Researcher: The target is the Immunity repressor: MTDEPRSLQIAQRLRGFLYDEGVPAIRLAQALGLSQSKIARRMTGTVALSIDELDVIADILGIRFEWLVTGNGPRFRPTTQD

The starting antibody Fv, numbered sequentially along each chain, with H: and L: marking heavy and light residues and target residues left unprefixed, is: VH: QVQLQHSGGGLEQPGGSLRISCAASGFSIRSSVMSWVRQAPGKGLQWVSTILGYGGRTHYADSVRGRFTVSRDTSKNMVYLQMNSLRVEDTALYYCVKVGLLPLFWGQGTLVTVSS VL: DIQMTQSPATLSVSPGETVTLSCRASQSVDGWLAWYRHKAGQAPMILVSGTSTRASGAPARFSGSGYGTEFTLTITSLQSEDFAVYYCLQDNIQILTFGQGTKVEVK

The predicted pose of the binder on its target:
Amino acid sequence: MTDEPRSLQIAQRLRGFLYDEGVPAIRLAQALGLSQSKIARRMTGTVALSIDELDVIADILGIRFEWLVTGNGPRFRPTTQD
Amino acid sequence: QVQLQHSGGGLEQPGGSLRISCAASGFSIRSSVMSWVRQAPGKGLQWVSTILGYGGRTHYADSVRGRFTVSRDTSKNMVYLQMNSLRVEDTALYYCVKVGLLPLFWGQGTLVTVSS
Amino acid sequence: DIQMTQSPATLSVSPGETVTLSCRASQSVDGWLAWYRHKAGQAPMILVSGTSTRASGAPARFSGSGYGTEFTLTITSLQSEDFAVYYCLQDNIQILTFGQGTKVEVK
């Protein structure tokens, strides 16, 4: 069922995104300056991702913060470098 | 769209100091991983330094550690590289780089020349 | 520390040829190896990420492969804009490790 806490819904959505894009979770640990064990606890939802952590994750992955938090709207930010 | 505009390059003497700057637009540097990469004449690309978006932790190549400082001003959306104790081998085109998994975004570079 | 070694240092070829560039890592690379084309006076352009994924906007003539410590970039039917320097990059986000480059020049 999907009546889980927001923090777990975010973790599930993030894991799904990383799987779909072929991005290993260690890449998020690198971006956040966290150990492998600390990122693993966040990916399982054992430790909730903080707002500041979500900002960095959305930036490094090029995804919208609103989509990451709520699942609503377009997934990706526009990325144009002309 | 992501844009990175460089400034502050120029000519300096060995032992001197210079600060180069990178103005970011199209994103906030507050949450971004930003790097400096340089290319000396006739040489390949060399990573110089990185500042993380979370906590502002910094990393430096061994060749510049203790001499260069990367910093940022999130209110102005600017990244800086303070280069002290300059050496001739620091002569290079310096790129500001926004680190992203898909992909890196590069500025056009600014030239720093160190010679007597 | 990981080191990236590219070969050959220089490759002299004619337009329309197929070329293969090599990159060797000093340790096994877990995940993110990219290939860049760098033309003088321009920012480097990404061609391949994640070892084998062609980047959005990169021409179809570029393909990457490899695993562990050995990686290749193949360019089929080389075009005039492909005479440039090519870099492999091991990207740990905090540290970016470039190979020394392979210069592809017109014969």

Modeller: Every structure and effect here is a prediction, and none rests on measurement.

Researcher: H:Leu52 grazes Gln30, Ala31 and Gly33, and H:Phe105 rests against Gln81. Are H:Leu52→Gln and H:Phe105→Asn worth making?

Modeller: Probably not; binding is predicted to fall sharply. The glutamine hydrogen-bonds to the Ala31 backbone, but the asparagine loses Gln81, and H:Arg57 loses its bond to Gly33. One new bond apparently cannot cover those losses.

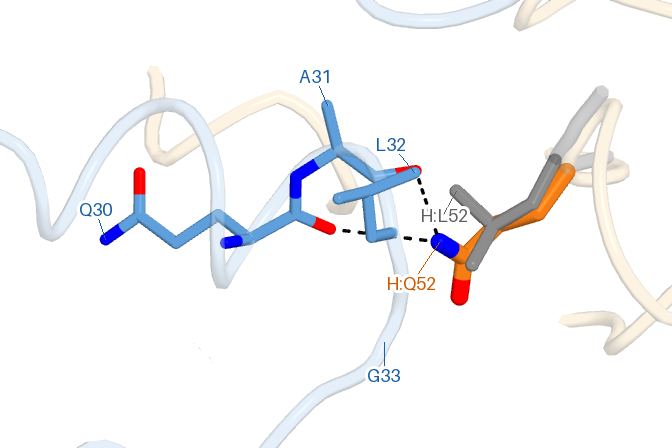
H:Leu52→Gln beside Gln30, Ala31 and Gly33, with the old side chain gray, the new one orange and target residues blue. These views use one predicted model apiece and draw its polar contacts as dashes; the discussion ignores those that don't recur across predictions.

Researcher: L:Ile93 nestles against Arg27, Gln30, Ala31 and Ile60. Would L:Ile93→Lys hurt the binder's grip?

Modeller: Yes, predicted binding weakens greatly. The mutant cannot be placed reliably, so its contacts are unknown. A positive charge plausibly suits neither Arg27 nor the nonpolar surface beside it.

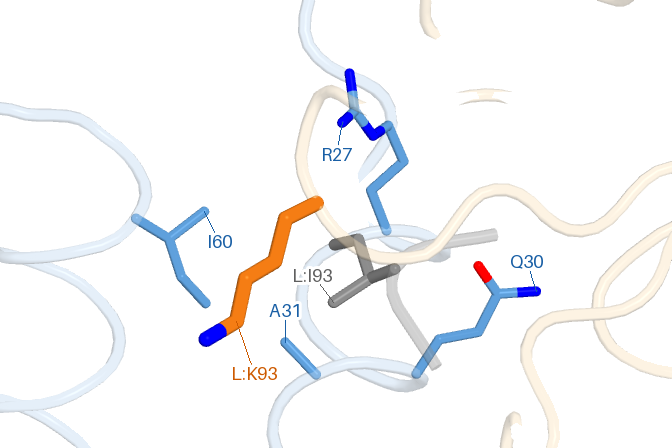
L:Ile93→Lys with Arg27, Gln30, Ala31 and Ile60.

Researcher: H:Gly53 just reaches Val56, and H:Gly100 just reaches Ile60. What's the verdict on H:Gly53→Pro with H:Gly100→Thr?

Modeller: Favourable: modelled binding improves, and this becomes the parent sequence. Proline sits against Val56, threonine brushes Asp59 and Ile60, and H:Tyr54 gains contact with Val56 and a hydrogen bond to Asp55. Replacing flexible glycines may steady both loops.

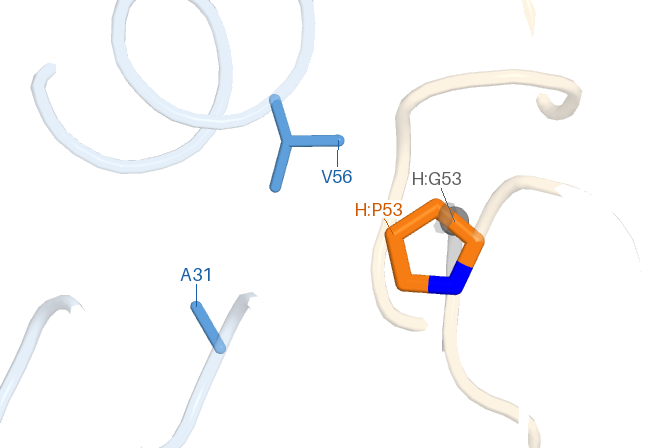
H:Gly53→Pro near Ala31 and Val56.

Researcher: With H:Pro53 on Val56 and H:Phe105 on Gln81, does the H:Pro53→Tyr, H:Phe105→Thr mutant bind more tightly than the parent sequence?

Modeller: No; computed binding is far weaker, and no dependable pose emerges. Tyrosine may be too large for the space by Val56, though losing the phenylalanine could also matter.

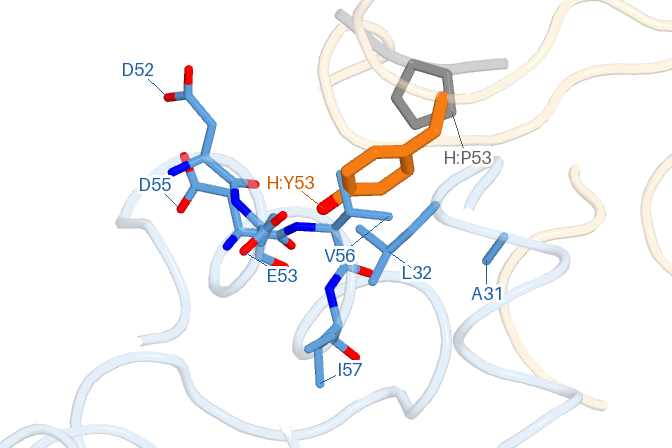
H:Pro53→Tyr laid onto the parent's pose, near Asp52, Asp55 and Val56.

Researcher: L:Asp91 forms a salt bridge with Arg27, L:Asn92 skims Arg27 and Gln30, and L:Ile93 lies against both and Ala31. Would L:Asp91→Glu, L:Asn92→Ser and L:Ile93→Leu together outcompete the parent sequence?

Modeller: No, that mutant is expected to lose. Serine changes little, glutamate keeps a backbone hydrogen bond but no salt bridge, and leucine holds only Ala31. Heavy-chain packing on Ile60 and Leu61 also recedes. Side-chain shape seems to matter even when the chemistry is conserved.

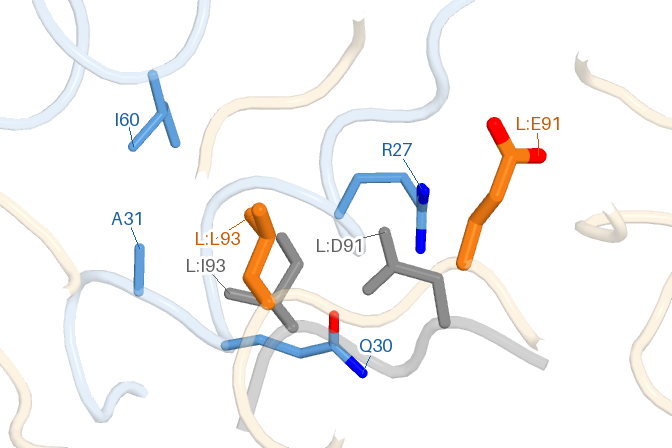
L:Ile93→Leu and L:Asp91→Glu with Arg27, Gln30, Ala31 and Ile60.

Researcher: H:Leu101 contacts Arg27, Ile60 and Leu61, and bonds backbone to backbone with Ile60. What would you expect H:Leu101→Val to do to binding?

Modeller: Strengthen it, by the prediction, so it joins the parent sequence. Valine keeps the Ile60 and Leu61 contacts, adds Val23, and trades packing against Arg27 for a backbone hydrogen bond. The shorter branched side chain probably fits this hydrophobic patch better.

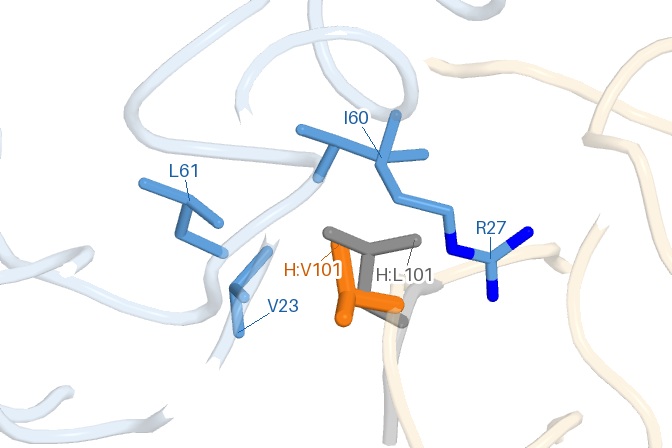
H:Leu101→Val among Val23, Arg27, Ile60 and Leu61.

Researcher: H:Ser31 lies against Asp55 and Val56, H:Val101 fills that patch, and L:Ile93 spans Arg27, Gln30, Ala31 and Ile60. Is combining H:Ser31→Pro, H:Val101→Leu and L:Ile93→Thr worth it?

Modeller: Probably not; a large drop in binding is predicted. Proline adds Asp59, but leucine gives up Val23 and Leu61, and threonine retains only Ala31, bonding to its backbone. Lost nonpolar contact is the likely cost.

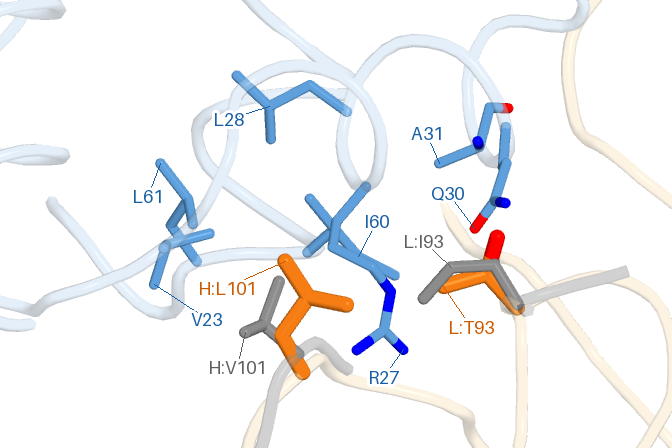
H:Val101→Leu and L:Ile93→Thr with Val23, Arg27, Ala31, Ile60 and Leu61.

Researcher: H:Ser28 has no lasting contact, H:Pro53 meets Val56, and H:Thr100 brushes Asp59 and Ile60. Would H:Ser28→Thr, H:Pro53→Gly and H:Thr100→Gly hurt the grip?

Modeller: Yes, severely, as modelled. H:Thr28 still has no partner, the glycines hardly reach the target, H:Tyr54 lets go of Asp55, and H:Val33 leaves Ala31. This supports the idea that proline and threonine, as a pair, help position their neighbours.

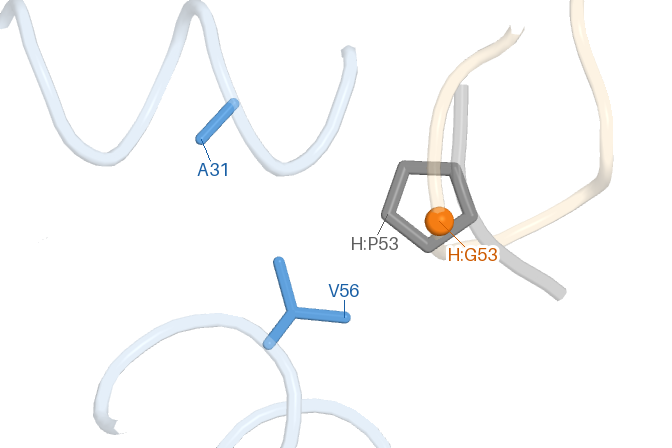
H:Pro53→Gly near Ala31 and Val56.

Researcher: H:Leu102 makes no consistent contact. What's the verdict on H:Leu102→Tyr?

Modeller: Neutral. Predicted binding is about the same, so leucine stays. Tyrosine hydrogen-bonds to Glu21 and leans on Leu61, and the contacts don't explain why that brings no gain.

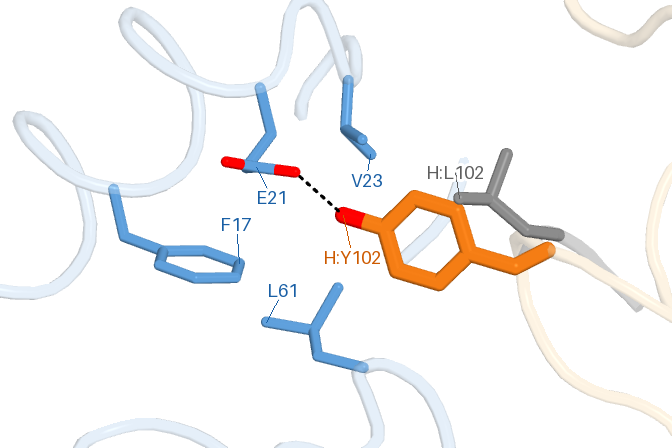
H:Leu102→Tyr with Phe17, Glu21, Val23 and Leu61.

Researcher: H:Tyr54 covers Asp52, Asp55 and Val56, bonding to Asp55; L:Gly31 grazes Gln30; and L:Asp91 pairs with Arg27. Does a mutant with H:Tyr54→Leu, L:Gly31→Arg and L:Asp91→Asn bind more tightly?

Modeller: Yes, it is predicted to, and all three enter the parent sequence. Leucine lies against Asp52, Glu53 and Val56, arginine skims Gly22, and asparagine keeps the backbone hydrogen bond to Arg27 without the salt bridge. H:Val101 loses its Arg27 bond, but H:Thr100 settles on Ile60, L:Trp32 on Val23, and H:Trp106 bonds to Gln81. Better overall seating may outweigh the lost polar contacts, though no single mutation can be credited.

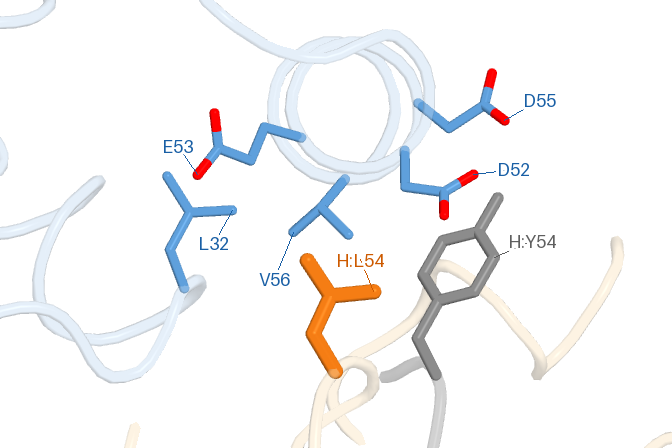
H:Tyr54→Leu beside Asp52, Glu53, Asp55 and Val56.

Researcher: H:Pro53 rests on Val56, and H:Leu104 lightly touches Gln81. Would H:Pro53→Ser with H:Leu104→Arg outcompete the parent sequence?

Modeller: No, it is expected to lose badly. Serine scarcely reaches Val56, arginine finds no partner, and the H:Trp106 bond to Gln81 disappears. Both sites probably loosen.

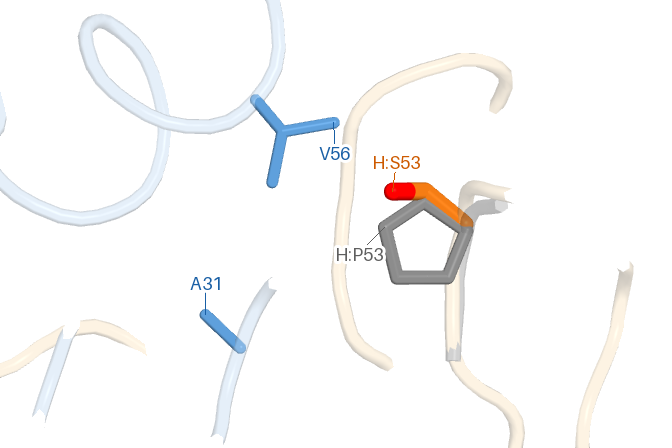
H:Pro53→Ser near Ala31 and Val56.

Researcher: H:Ser32 hydrogen-bonds to Asp59, and L:Ile93 still spans Arg27, Gln30, Ala31 and Ile60. What should H:Ser32→Val with L:Ile93→Asn do to binding?

Modeller: Weaken it, the prediction says. Valine touches Asp59 without bonding. Asparagine bonds to Arg27 and keeps Ala31 and Ile60 but drops Gln30, while H:Val101 loses Leu61. Each site plausibly prefers its original polarity.

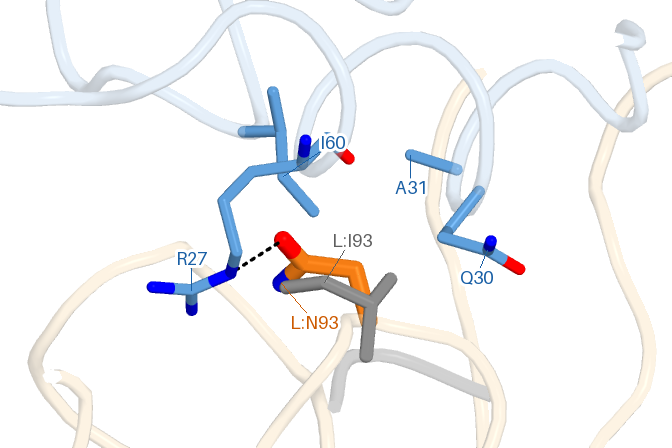
L:Ile93→Asn with Arg27, Gln30, Ala31 and Ile60.

Researcher: H:Arg57 now only grazes Gly33. Is H:Arg57→Gly worth it?

Modeller: Not for binding; no real change is expected, and arginine stays. Glycine makes no contact, while H:Leu52 gains Ala31 and H:Leu54 loses Glu53. The position looks peripheral.

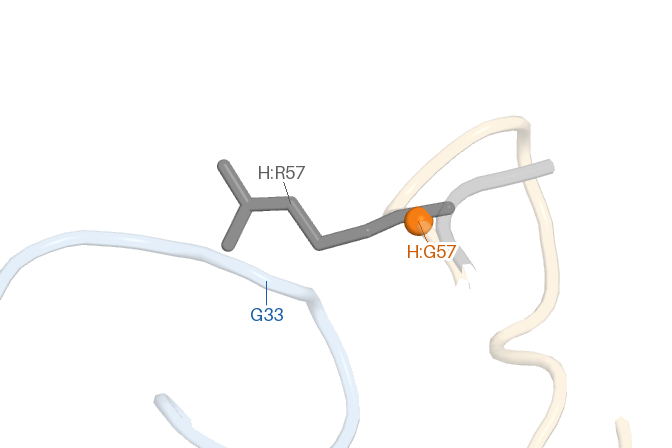
H:Arg57→Gly near Gly33.

Researcher: H:Ser32 bonds to Asp59, and H:Val101 sits among Val23, Ile60 and Leu61. Would H:Ser32→Tyr with H:Val101→Phe hurt the grip?

Modeller: Yes, modelled binding weakens. Tyrosine meets Asp59 without the hydrogen bond. Phenylalanine keeps the Ile60 backbone bond and Val23, but packs toward Pro24 and Arg27 instead of Ile60 and Leu61. Both rings may be too bulky.

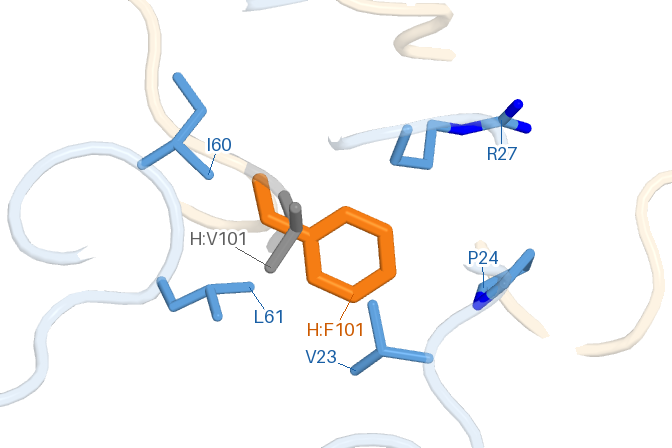
H:Val101→Phe with Val23, Pro24, Arg27, Ile60 and Leu61.

Researcher: Alongside that H:Ser32 bond to Asp59, H:Leu54 covers Asp52, Glu53 and Val56. What's the verdict on H:Ser32→Asp with H:Leu54→Ser?

Modeller: Unfavourable, with far weaker predicted binding. Aspartate puts a negative charge beside Asp59, whose salt bridge with H:Lys98 is lost. Serine bonds to the Leu32 backbone but gives up leucine's packing. Repulsion and lost contact probably both contribute.

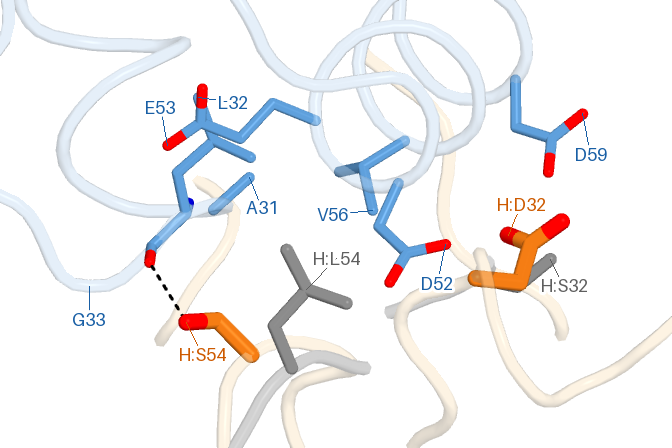
H:Leu54→Ser and H:Ser32→Asp with Leu32, Asp52, Glu53, Val56 and Asp59.

Researcher: H:Val33 contacts Ala31 and Ile60, and H:Leu52 skims Gln30, Ala31 and Gly33. Would H:Val33→Ile with H:Leu52→Pro outcompete the parent sequence?

Modeller: No, it is predicted to lose. Isoleucine keeps only Ala31 and proline has no stable contact, although H:Arg30 gains a salt bridge with Asp52. The extra bulk or proline's backbone constraint may shift the fit.

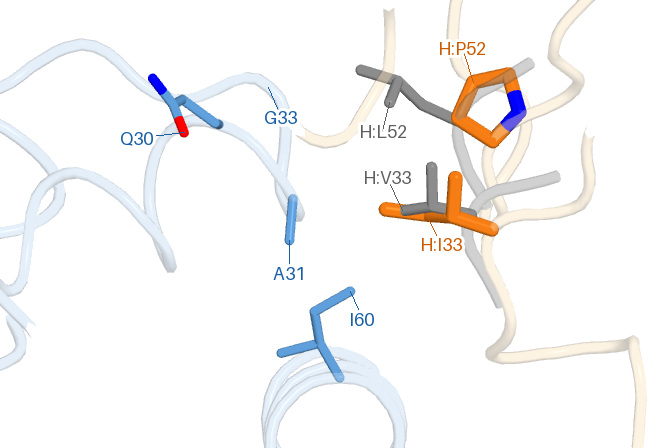
H:Val33→Ile and H:Leu52→Pro with Gln30, Ala31, Gly33 and Ile60.

Researcher: H:Leu52 skims that same stretch, H:Leu104 grazes Gln81, and L:Ile93 links Arg27, Gln30 and Ala31 with Ile60. What would you expect from H:Leu52→His, H:Leu104→Thr and L:Ile93→His?

Modeller: Much weaker binding, as computed. H:His52 bonds to the Gln30 and Ala31 backbones, threonine loses touch, and L:His93 makes only a backbone hydrogen bond to Arg27. H:Val33 and H:Val101 also leave Ile60, which suggests the hydrophobic centre has come apart.

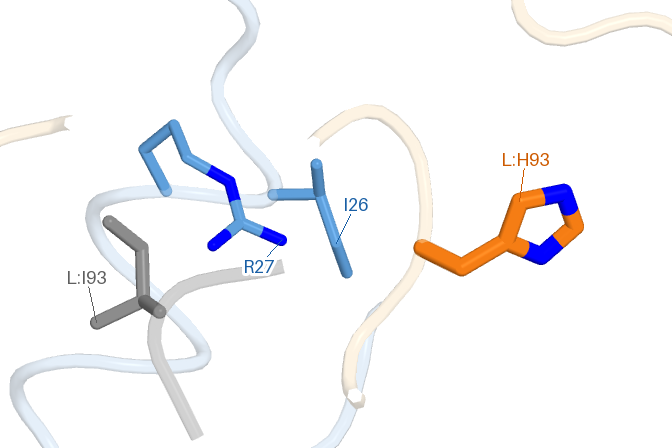
L:Ile93→His near Ile26 and Arg27, with the parent laid onto the mutant's pose.

Researcher: H:Val33 sits against Ala31 and Ile60. Does the H:Val33→Tyr mutant bind more tightly than the parent sequence?

Modeller: No; predicted binding is far weaker. Tyrosine keeps both contacts and bonds to the Ala31 backbone, yet H:Ser31 loses Val56, H:Leu54 loses Glu53, and L:Trp32 loses Val23. The large ring probably pushes the surrounding surfaces apart.

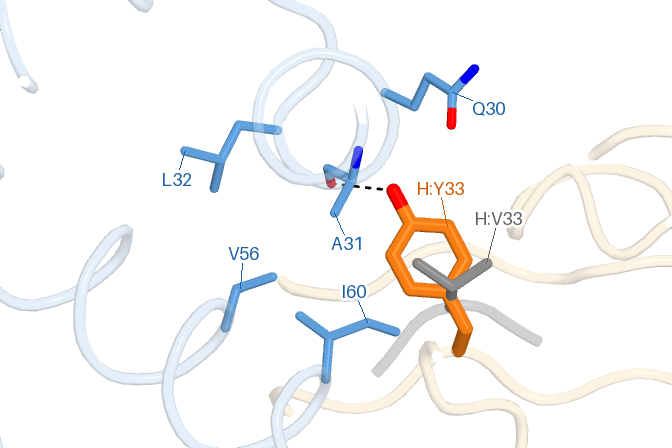
H:Val33→Tyr with Ala31, Val56 and Ile60.

Researcher: Which design comes out best overall?

Modeller: The one carrying H:Gly53→Pro, H:Tyr54→Leu, H:Gly100→Thr, H:Leu101→Val, L:Gly31→Arg and L:Asp91→Asn. It has a confidently modelled interface and is predicted to bind far better than the starting antibody: VH: QVQLQHSGGGLEQPGGSLRISCAASGFSIRSSVMSWVRQAPGKGLQWVSTILPLGGRTHYADSVRGRFTVSRDTSKNMVYLQMNSLRVEDTALYYCVKVTVLPLFWGQGTLVTVSS VL: DIQMTQSPATLSVSPGETVTLSCRASQSVDRWLAWYRHKAGQAPMILVSGTSTRASGAPARFSGSGYGTEFTLTITSLQSEDFAVYYCLQNNIQILTFGQGTKVEVK

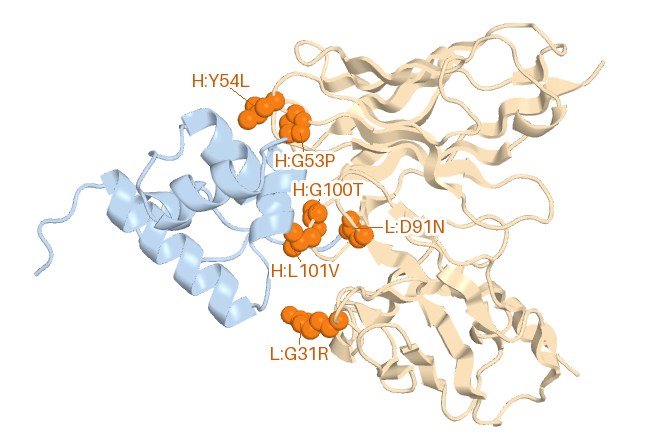
The whole final complex, with the target pale blue, the binder pale orange and side chains that differ from the start as orange spheres.

Researcher: What does this target want from a binder?

Modeller: The predictions favour compact nonpolar side chains against its helices: valine at H:101 for Val23, Ile60 and Leu61, valine at H:33 for Ala31 and Ile60, and isoleucine at L:93 for Arg27, Gln30, Ala31 and Ile60. They also favour H:Pro53 and H:Leu54 over Val56, and H:Thr100 on Ile60, though these gains come only from combined mutations.

Around that centre, the favoured design meets Asp59 with the small hydroxyl of H:Ser32 and the positive charge of H:Lys98, keeps backbone hydrogen bonds with Ile60 and Arg27, and places aromatic H:Phe105 on Gln81 and L:Trp32 on Val23 and Pro24. H:57 and H:102 each tolerate the one change tried.

The predictions argue against aromatic rings at H:32, H:33, H:53 and H:101, negative charge beside Asp59, and polar or charged residues at L:93. An added hydrogen bond seldom appears to repay the close packing it displaces.